The target was a quercetin dioxygenase-like cupin family protein from Actinomycetes.

Target sequence: MDKKSLTAVARQQLKLAATATSGRSSQTLYGGHTHSLRQTVIALTAGQSLAEHENPGEATLQVLTGTLTVISGVNEWKGSPGDLLVVPAARHSVKAIDDVVFLLTVAK

Starting antibody Fv, numbered sequentially along each chain: VH: QVQLVQSGAEVKKPGSSVKVSCKASGGTLSGYYVHWVRQAPGQGLEWMGEIFTTWYVADYNQRFKGRVTITADESTSTAYMELSSLRSEDTAVYYCARDADPDLTGVMGIWGQGTLVTVSS VL: DIVMTQTPLSLSVTPGQPASISCRSSQSLLASNGKTGLHWYLQKPGQSPQLLIYEASNRYSGVPDRFSGSGSGTDFTLKISRVEAEDVGVYYCMQSLEIPFTFGQGTKLEIK

This is the structural model for those sequences.
């Protein structure tokens, strides 16, 4: 029924992130408060990060462009375009190595 | 007992920006949606947008496209709403609200006291 | 955007009498998880809104049992079995099914 181009959204979100004071932008493509599934495109400019946090449900992170690192304790996982990372339940943070866009999928 | 305490009233010129803060005391914003709702004088309620504090993901009412930015700082339990390119029509009381429960998303159970923003020449 | 329509827009009630407020949505508010994304708020004079009823029929903590909500799909009702002076204010229904969340126009309740 509805169709979205992840490539087009990723390009747009990177432009918005570049002009944002936080160096971040996002767009939820599917889901919301009354759905079990949510999919959000997140863009971070190089060097920006998402502070350490816990994910209360199941989540995956699919890298669309650029590279990032997910950090949990002493462990570190690098993501490149085309990679899918299973987000750890334990506290973790995300850091952009270069300008990066990823698709976050959360299920409750 | 969670309370949301908002920053004080502001008077602004057309074309400027305003940033309203919303601080949680006696509880947390972490893991909750925080919403911003405004009310022009004598008018109803208008939802402006929200932020999910776990991933810092904000979503907006497209009516405000490009003018509203919602952010949060988990370390201080504070959410912010910034409205740019102000017009006289933006004169309103701005409320923050937190979901009642992590499992009751979109159910605004805890409300701030409101912040009057007046836009006048 | 989902349009929320409240009727009546105002009503004047003798204390102790019942009151009923209708809310109609432009599309079904039944979500894929089986919950109904319809909530009721009261804004008393000079105050912030407060949650009364969530998911169509559940009373929020601290809300008197004279308040009840019912309905499904597109048609919803808030009832006050016996109106008290403290019930004065503006009642809003709101949908949380889709962004942007939208409110009804409000129903002002006054005491005769």
């Amino acid at each position: 029924m509805d169709k979205k181009s992840l490539t087009a959204v990723a390009r747009q979100q990177l432009k918005l992130a570049a002009t944002a004071t936080s160096g971040r932008s996002s767009q939820t493509l599917y889901g919301g408060h009354t759905h079990s599934l949510r999919q959000t495109v997140i863009a971070l400019t190089a060097g920006q990060s998402l502070a350490e946090h816990e994910n209360p449900g199941e989540a995956t992170l699919q890298v669309l462009t650029g590279t990032l690192t997910v950090i949990s304790g002493v462990n570190e996982w690098k993501g490149s375009p085309g990679d899918l990372l299973v987000v750890p339940a334990a506290r973790h943070s995300v850091k952009a190595i270069d300008d990066v866009v990823f698709l976050l999928t959360v299920a409750k | 007992q969670v309370q949301l305490v908002q920053s004080g009233a502001e008077v602004k010129k057309p074309g400027s920006s305003v940033k309203v803060s919303c601080k949680a005391s006696g509880g947390t914003l972490s893991g909750y949606y925080v919403h911003w709702v405004r009310q022009a004088p004598g008018q109803g309620l208008e939802w402006m947008g929200e932020i999910f504090t776990t991933w810092y993901v904000a979503d907006y009412n497209q009516r405000f496209k490009g003018r509203v930015t919602i952010t949060a700082d988990e370390s201080t339990s504070t959410a912010y709403m910034e409205l740019s390119s102000l017009r006289s029509e933006d004169t309103a009381v701005y409320y923050c609200a937190r979901d009642a429960d992590p499992d009751l998303t979109g159910v605004m159970g805890i409300w701030g006291q409101g912040t009057l923003v007046t836009v006048s020449s | 955007d989902i349009v929320m329509t409240q009727t009546p827009l105002s009503l004047s009630v003798t204390p102790g009498q019942p009151a009923s407020i209708s809310c109609r949505s432009s599309q079904s508010l039944l979500a894929s998880n089986g919950k109904t994304g319809l909530h009721w708020y009261l804004q008393k004079p000079g105050q912030s809104p407060q949650l009364l009823i969530y998911e169509a029929s559940n009373r929020y903590s601290g809300v008197p049992d004279r308040f009840s909500g019912s309905g499904s799909g597109t048609d919803f009702t808030l009832k006050i079995s016996r109106v008290e002076a403290e019930d004065v204010g503006v009642y809003y229904c709101m949908q949380s099914l889709e962004i942007p969340f939208t409110f009804g126009q409000g129903t002002k309740l006054e005491i005769k």

Every structure and binding outcome described here came from computational prediction, and none was measured.

## Variant 1: heavy-chain 106

Our calculations indicated that G to N at heavy-chain position 106 disfavored complex formation. The glycine backbone had hydrogen-bonded to target H33, whereas the variant could not be placed reliably on the target. Asparagine may have fitted poorly so close to that histidine. The starting design remained the parent.

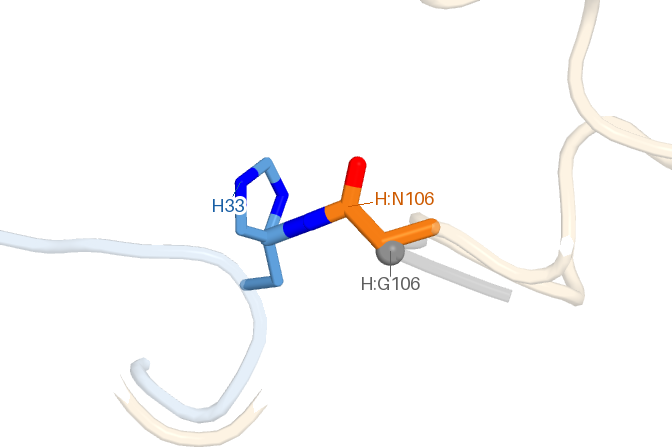
Heavy-chain G to N at position 106 beside target H33, with the old residue in gray, the new in orange and the target in blue. Here and below, any dashes link polar atoms that lie close in one sampled model; only those that persist from model to model count as bonds in the text.

## Variant 2: heavy-chain 50, light-chain 97

E to Y at heavy-chain position 50, with L to S at light-chain position 97, seemed to diminish predicted affinity. The glutamate had hydrogen-bonded to target H33, and the leucine had rested against target T34. No dependable complex emerged, and either replacement could have been responsible.

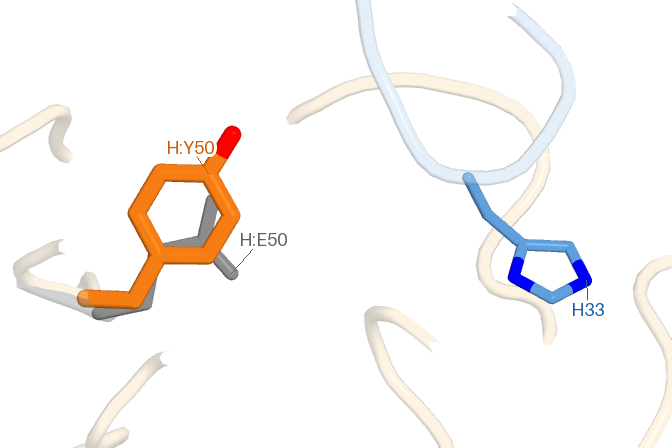
Heavy-chain E to Y at position 50, with target H33.

## Variant 3: heavy-chain 56

For predicted binding, Y to N at heavy-chain position 56 was detrimental. The tyrosine had lain against target L50. A small polar amide probably covered that leucine less well, although the variant's placement was too uncertain to show this.

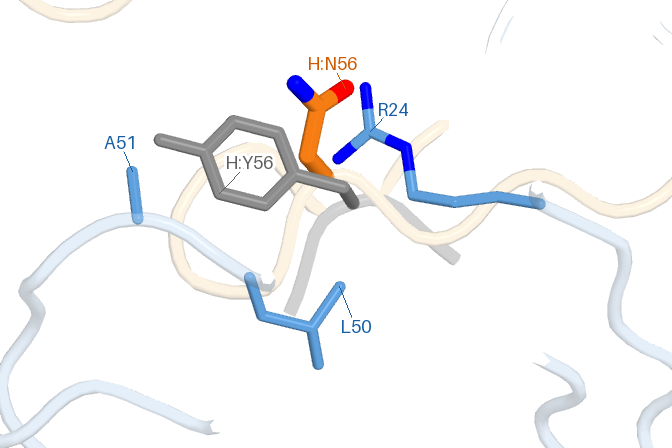
Heavy-chain Y to N at position 56, with target R24, L50 and A51.

## Variant 4: heavy-chain 52, light-chain 33

F to Q at heavy-chain position 52, with N to H at light-chain position 33, left the antibody a weaker predicted binder. The phenylalanine had only grazed target R38, while the asparagine had hydrogen-bonded to the backbone of target T34. Without a reliable model of the variant, the cause stayed unresolved.

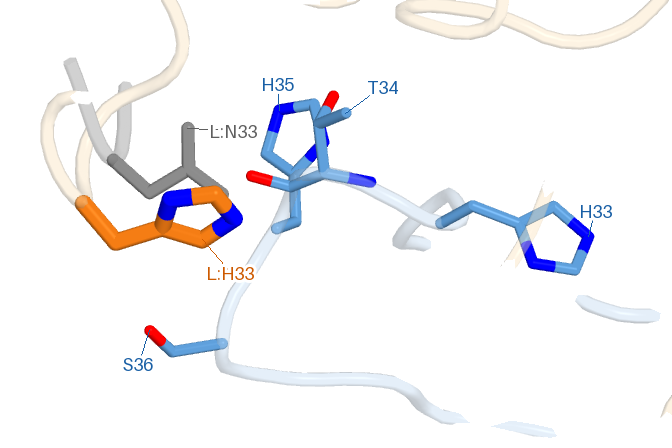
Light-chain N to H at position 33, with target H33 through S36.

## Variant 5: heavy-chain 55 and 105

Our calculations indicated that W to S at heavy-chain position 55, with T to Y at heavy-chain position 105, disfavored complex formation. The tryptophan had nestled among target L50, H53, V87, V94 and L104, and the threonine had hydrogen-bonded to target H33. The new arrangement was uncertain, but serine may have left a largely hydrophobic pocket unfilled, or tyrosine may have crowded H33.

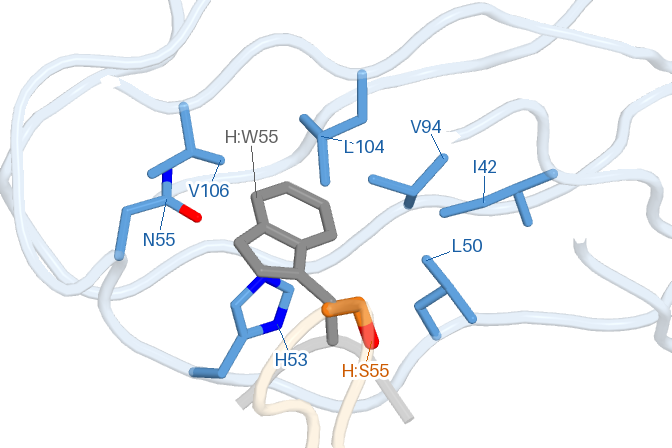
Heavy-chain W to S at position 55, with target residues including L50, H53, V94 and L104.

## Variant 6: light-chain 37

G to Y at light-chain position 37 seemed to enhance predicted affinity. Glycine had made no lasting contact, whereas tyrosine reached target T34. The added surface apparently outweighed the loss of a hydrogen bond from the heavy-chain P102 backbone to target K108, and of packing between light-chain L97 and target T34. This variant became the parent.

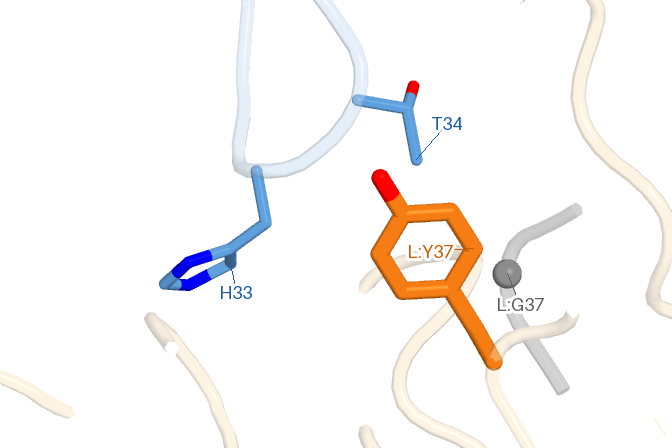
Light-chain G to Y at position 37, with target H33 and T34.

## Variant 7: heavy-chain 56, light-chain 97

For predicted binding, Y to R at heavy-chain position 56 with L to G at light-chain position 97 was detrimental. The tyrosine had brushed target R24, L50 and A51, and arginine brought its positive charge near R24, suggesting repulsion. Light-chain position 97 only skimmed target T34 before and after, though its share could not be separated. The parent was kept.

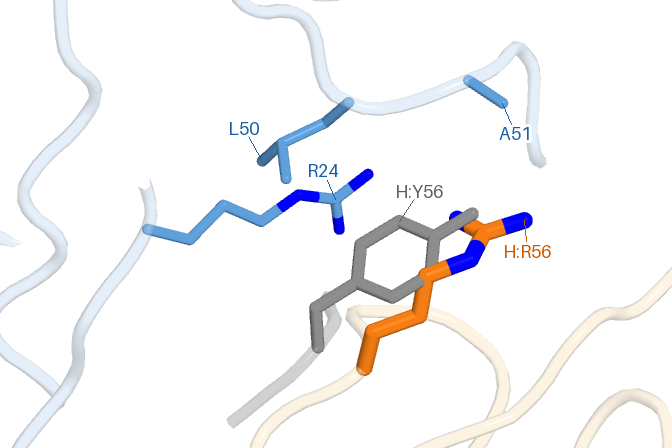
Heavy-chain Y to R at position 56, with target R24, L50 and A51.

## Variant 8: light-chain 99

I to W at light-chain position 99 left the antibody a stronger predicted binder. Isoleucine had lacked a consistent contact, but the broad indole lay across target T28, G31 and G32, plausibly because glycines leave backbone accessible to a flat ring. Light-chain Y37 also gained packing and a backbone hydrogen bond at target H33, and heavy-chain W55 reached target L61. The replacement was carried forward.

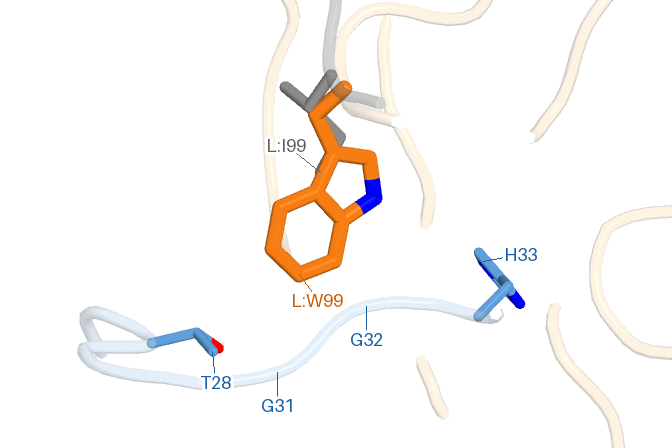
Light-chain I to W at position 99, with target T28, G31, G32 and H33.

## Variant 9: heavy-chain 55

Our calculations indicated that W to A at heavy-chain position 55 strongly disfavored complex formation. Tryptophan had contacted target L50, H53, L61, V87, H92 and L104, and alanine held none of them. New contacts by neighboring residues did not compensate. Because this replacement came alone, it gave good evidence that filling the pocket mattered.

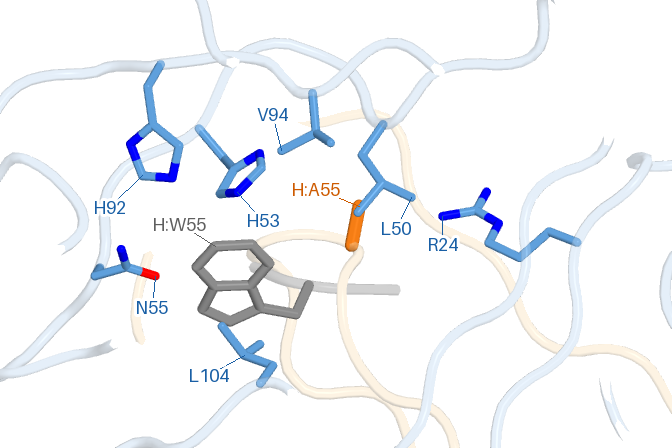
Heavy-chain W to A at position 55, with target residues including L50, H53, H92 and L104.

## Variant 10: heavy-chain 57

V to Q at heavy-chain position 57 seemed to diminish predicted affinity. Valine had sat against target T40 and I42. Glutamine traded I42 for target R38 and hydrogen-bonded to T40, but heavy-chain G106 and light-chain Y37 lost their hydrogen bonds to target H33. The longer side chain may have gained its bond by shifting the wider interface.

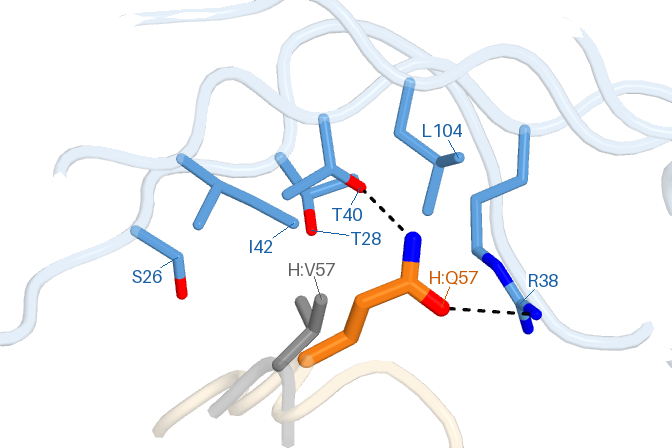
Heavy-chain V to Q at position 57, with target residues including R38, T40 and I42.

## Variant 11: heavy-chain 56

For predicted binding, Y to G at heavy-chain position 56 was detrimental. Tyrosine had covered target L50, while glycine made no persistent contact. The lost surface, and perhaps a more flexible loop, could explain the result.

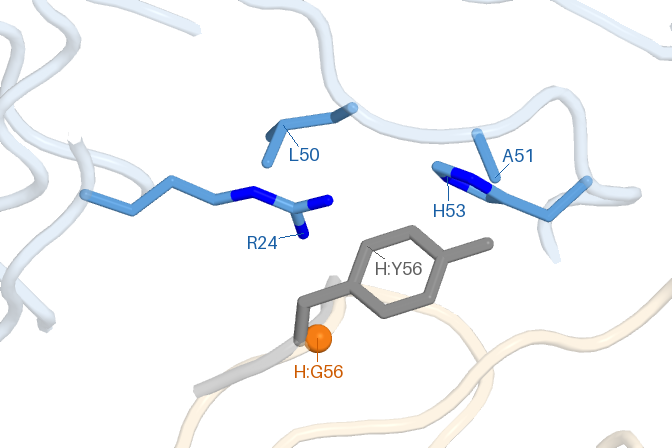
Heavy-chain Y to G at position 56, with target R24, L50, A51 and H53.

## Variant 12: heavy-chain 54 and 105

T to Q at both heavy-chain positions 54 and 105 left the antibody a weaker predicted binder. Heavy-chain Q54 kept the contacts with target H53 and P56 and added a hydrogen bond to the backbone of target E54. Heavy-chain Q105 bonded to target H33 through its backbone, where threonine had used its side chain, and light-chain Y37 lost hold of H33. Disturbance around that histidine may have outweighed the added bond.

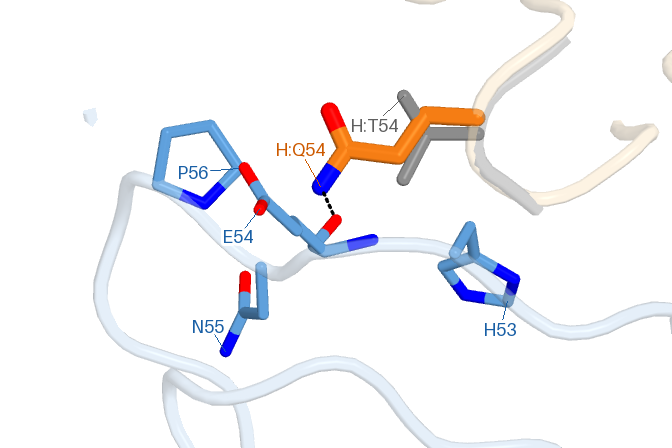
Heavy-chain T to Q at position 54, with target H53 through P56.

## Variant 13: heavy-chain 52, light-chain 97

Our calculations indicated that F to D at heavy-chain position 52, with L to F at light-chain position 97, favored complex formation. Aspartate preserved the contact with target R38 and added a salt bridge, while the new phenylalanine met target T34 as leucine had. Charge pairing was a plausible reason, though neither replacement was tested alone. Both entered the parent.

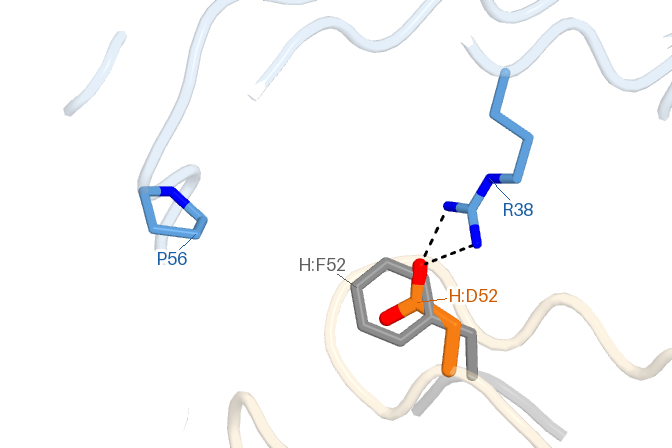
Heavy-chain F to D at position 52, with target R38 and P56.

## Variant 14: heavy-chain 56 and 106

Y to E at heavy-chain position 56, with G to A at heavy-chain position 106, seemed to enhance predicted affinity. Glutamate exchanged tyrosine's contact with target A51 for a salt bridge to target R24. Alanine, larger by only a methyl group, settled against target H33, which glycine had scarcely reached in this parent. Either could have helped, and both were carried forward.

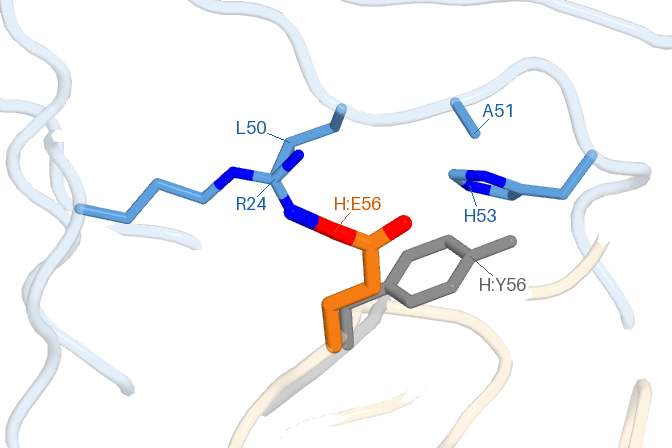
Heavy-chain Y to E at position 56, with target R24, L50, A51 and H53.

## Variant 15: heavy-chain 59, light-chain 31

For predicted binding, D to T at heavy-chain position 59 with A to V at light-chain position 31 was detrimental. Aspartate's hydrogen bond to target T28 gave way to a glancing contact, while valine, like alanine, rested on target T34. The lost bond was the more visible explanation, but valine's bulk could also have contributed.

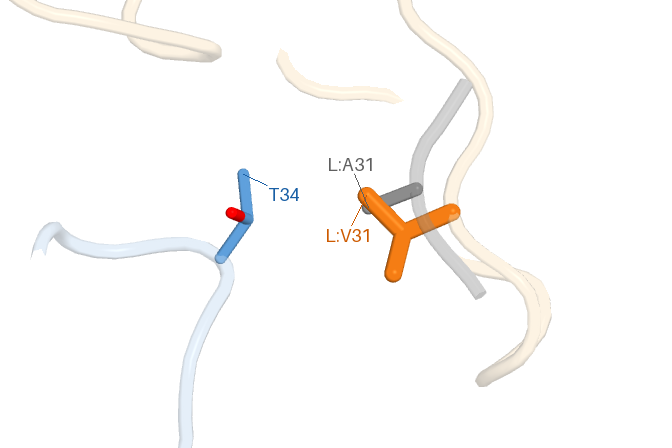
Light-chain A to V at position 31, with target T34.

## Variant 16: heavy-chain 57, light-chain 97

V to E at heavy-chain position 57, with F to T at light-chain position 97, left the antibody a much weaker predicted binder. Valine had contacted target T40 and phenylalanine target T34, and the variant yielded no trustworthy complex. Burying a charge and removing an aromatic surface were both possible costs.

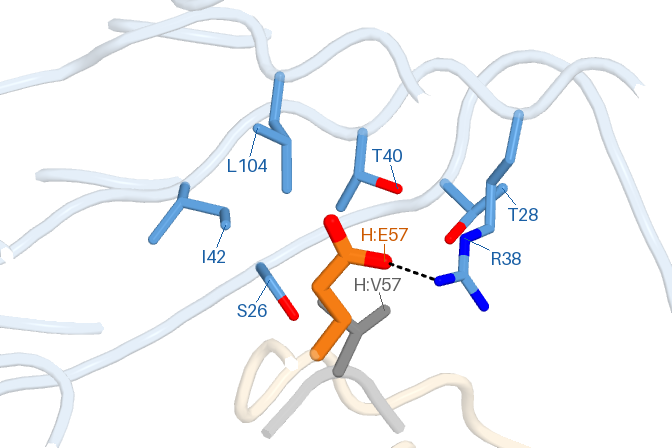
Heavy-chain V to E at position 57, with target residues including S26, T40 and I42.

## Variant 17: heavy-chain 55 and 56

Our calculations indicated that W to N at heavy-chain position 55, with E to D at heavy-chain position 56, strongly disfavored complex formation. Tryptophan had touched target H53, A59, V87, L104 and V106, but asparagine reached only L104. Aspartate kept the salt bridge to target R24, so the vacated pocket was the likelier cause, consistent with variant 9.

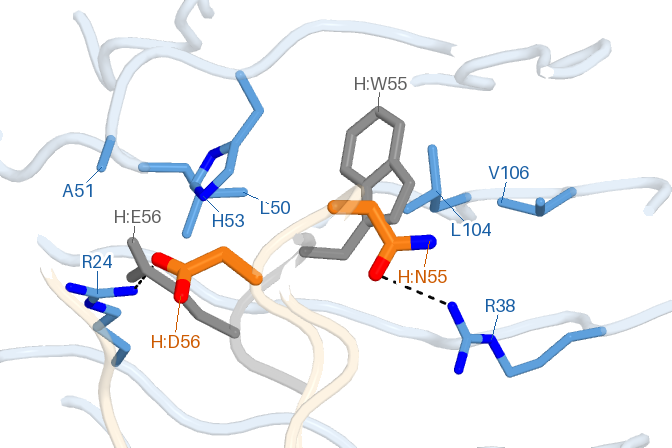
Heavy-chain W to N at position 55 and E to D at position 56, with target residues including R24, H53, L104 and V106.

## The final design and the target's preferences

Variant 14 was the best overall, with far better predicted binding than the start. It carried the new residues D52, E56 and A106 in the heavy chain and Y37, F97 and W99 in the light chain.

Final sequence: VH: QVQLVQSGAEVKKPGSSVKVSCKASGGTLSGYYVHWVRQAPGQGLEWMGEIDTTWEVADYNQRFKGRVTITADESTSTAYMELSSLRSEDTAVYYCARDADPDLTAVMGIWGQGTLVTVSS VL: DIVMTQTPLSLSVTPGQPASISCRSSQSLLASNGKTYLHWYLQKPGQSPQLLIYEASNRYSGVPDRFSGSGSGTDFTLKISRVEAEDVGVYYCMQSFEWPFTFGQGTKLEIK

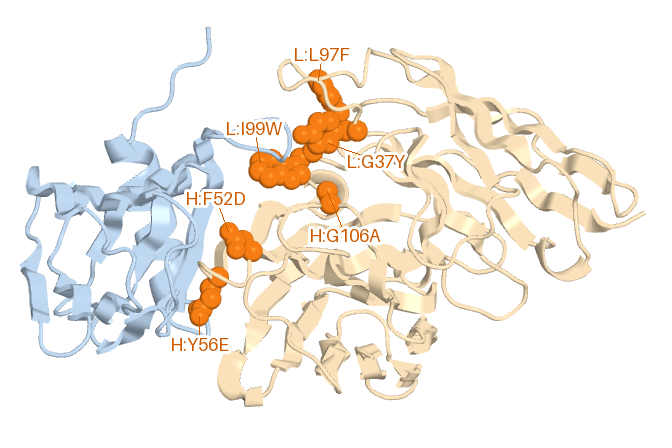
The final complex, with the target in pale blue, the binder in pale orange and side chains that differ from the start as orange spheres.

The predictions favored tryptophan at heavy-chain position 55 to fill the hydrophobic pocket, and compact valine at 57 against target T40. They also favored designs with acidic heavy-chain residues at 52 and 56, opposite target R38 and R24, and at 59, bonded to target T28, although that evidence came from paired replacements.

Around the target loop from G31 to T34, the best-supported gains came from aromatic light-chain Y37 and W99. Heavy-chain Y33, E50, T105 and small A106 surrounded target H33 together with light-chain F101, while light-chain A31 and F97 met target T34.

In the heavy chain, the predictions argued against shrinking W55, placing glycine, asparagine or probably a positive charge at 56, and putting longer polar side chains at 57 or 106.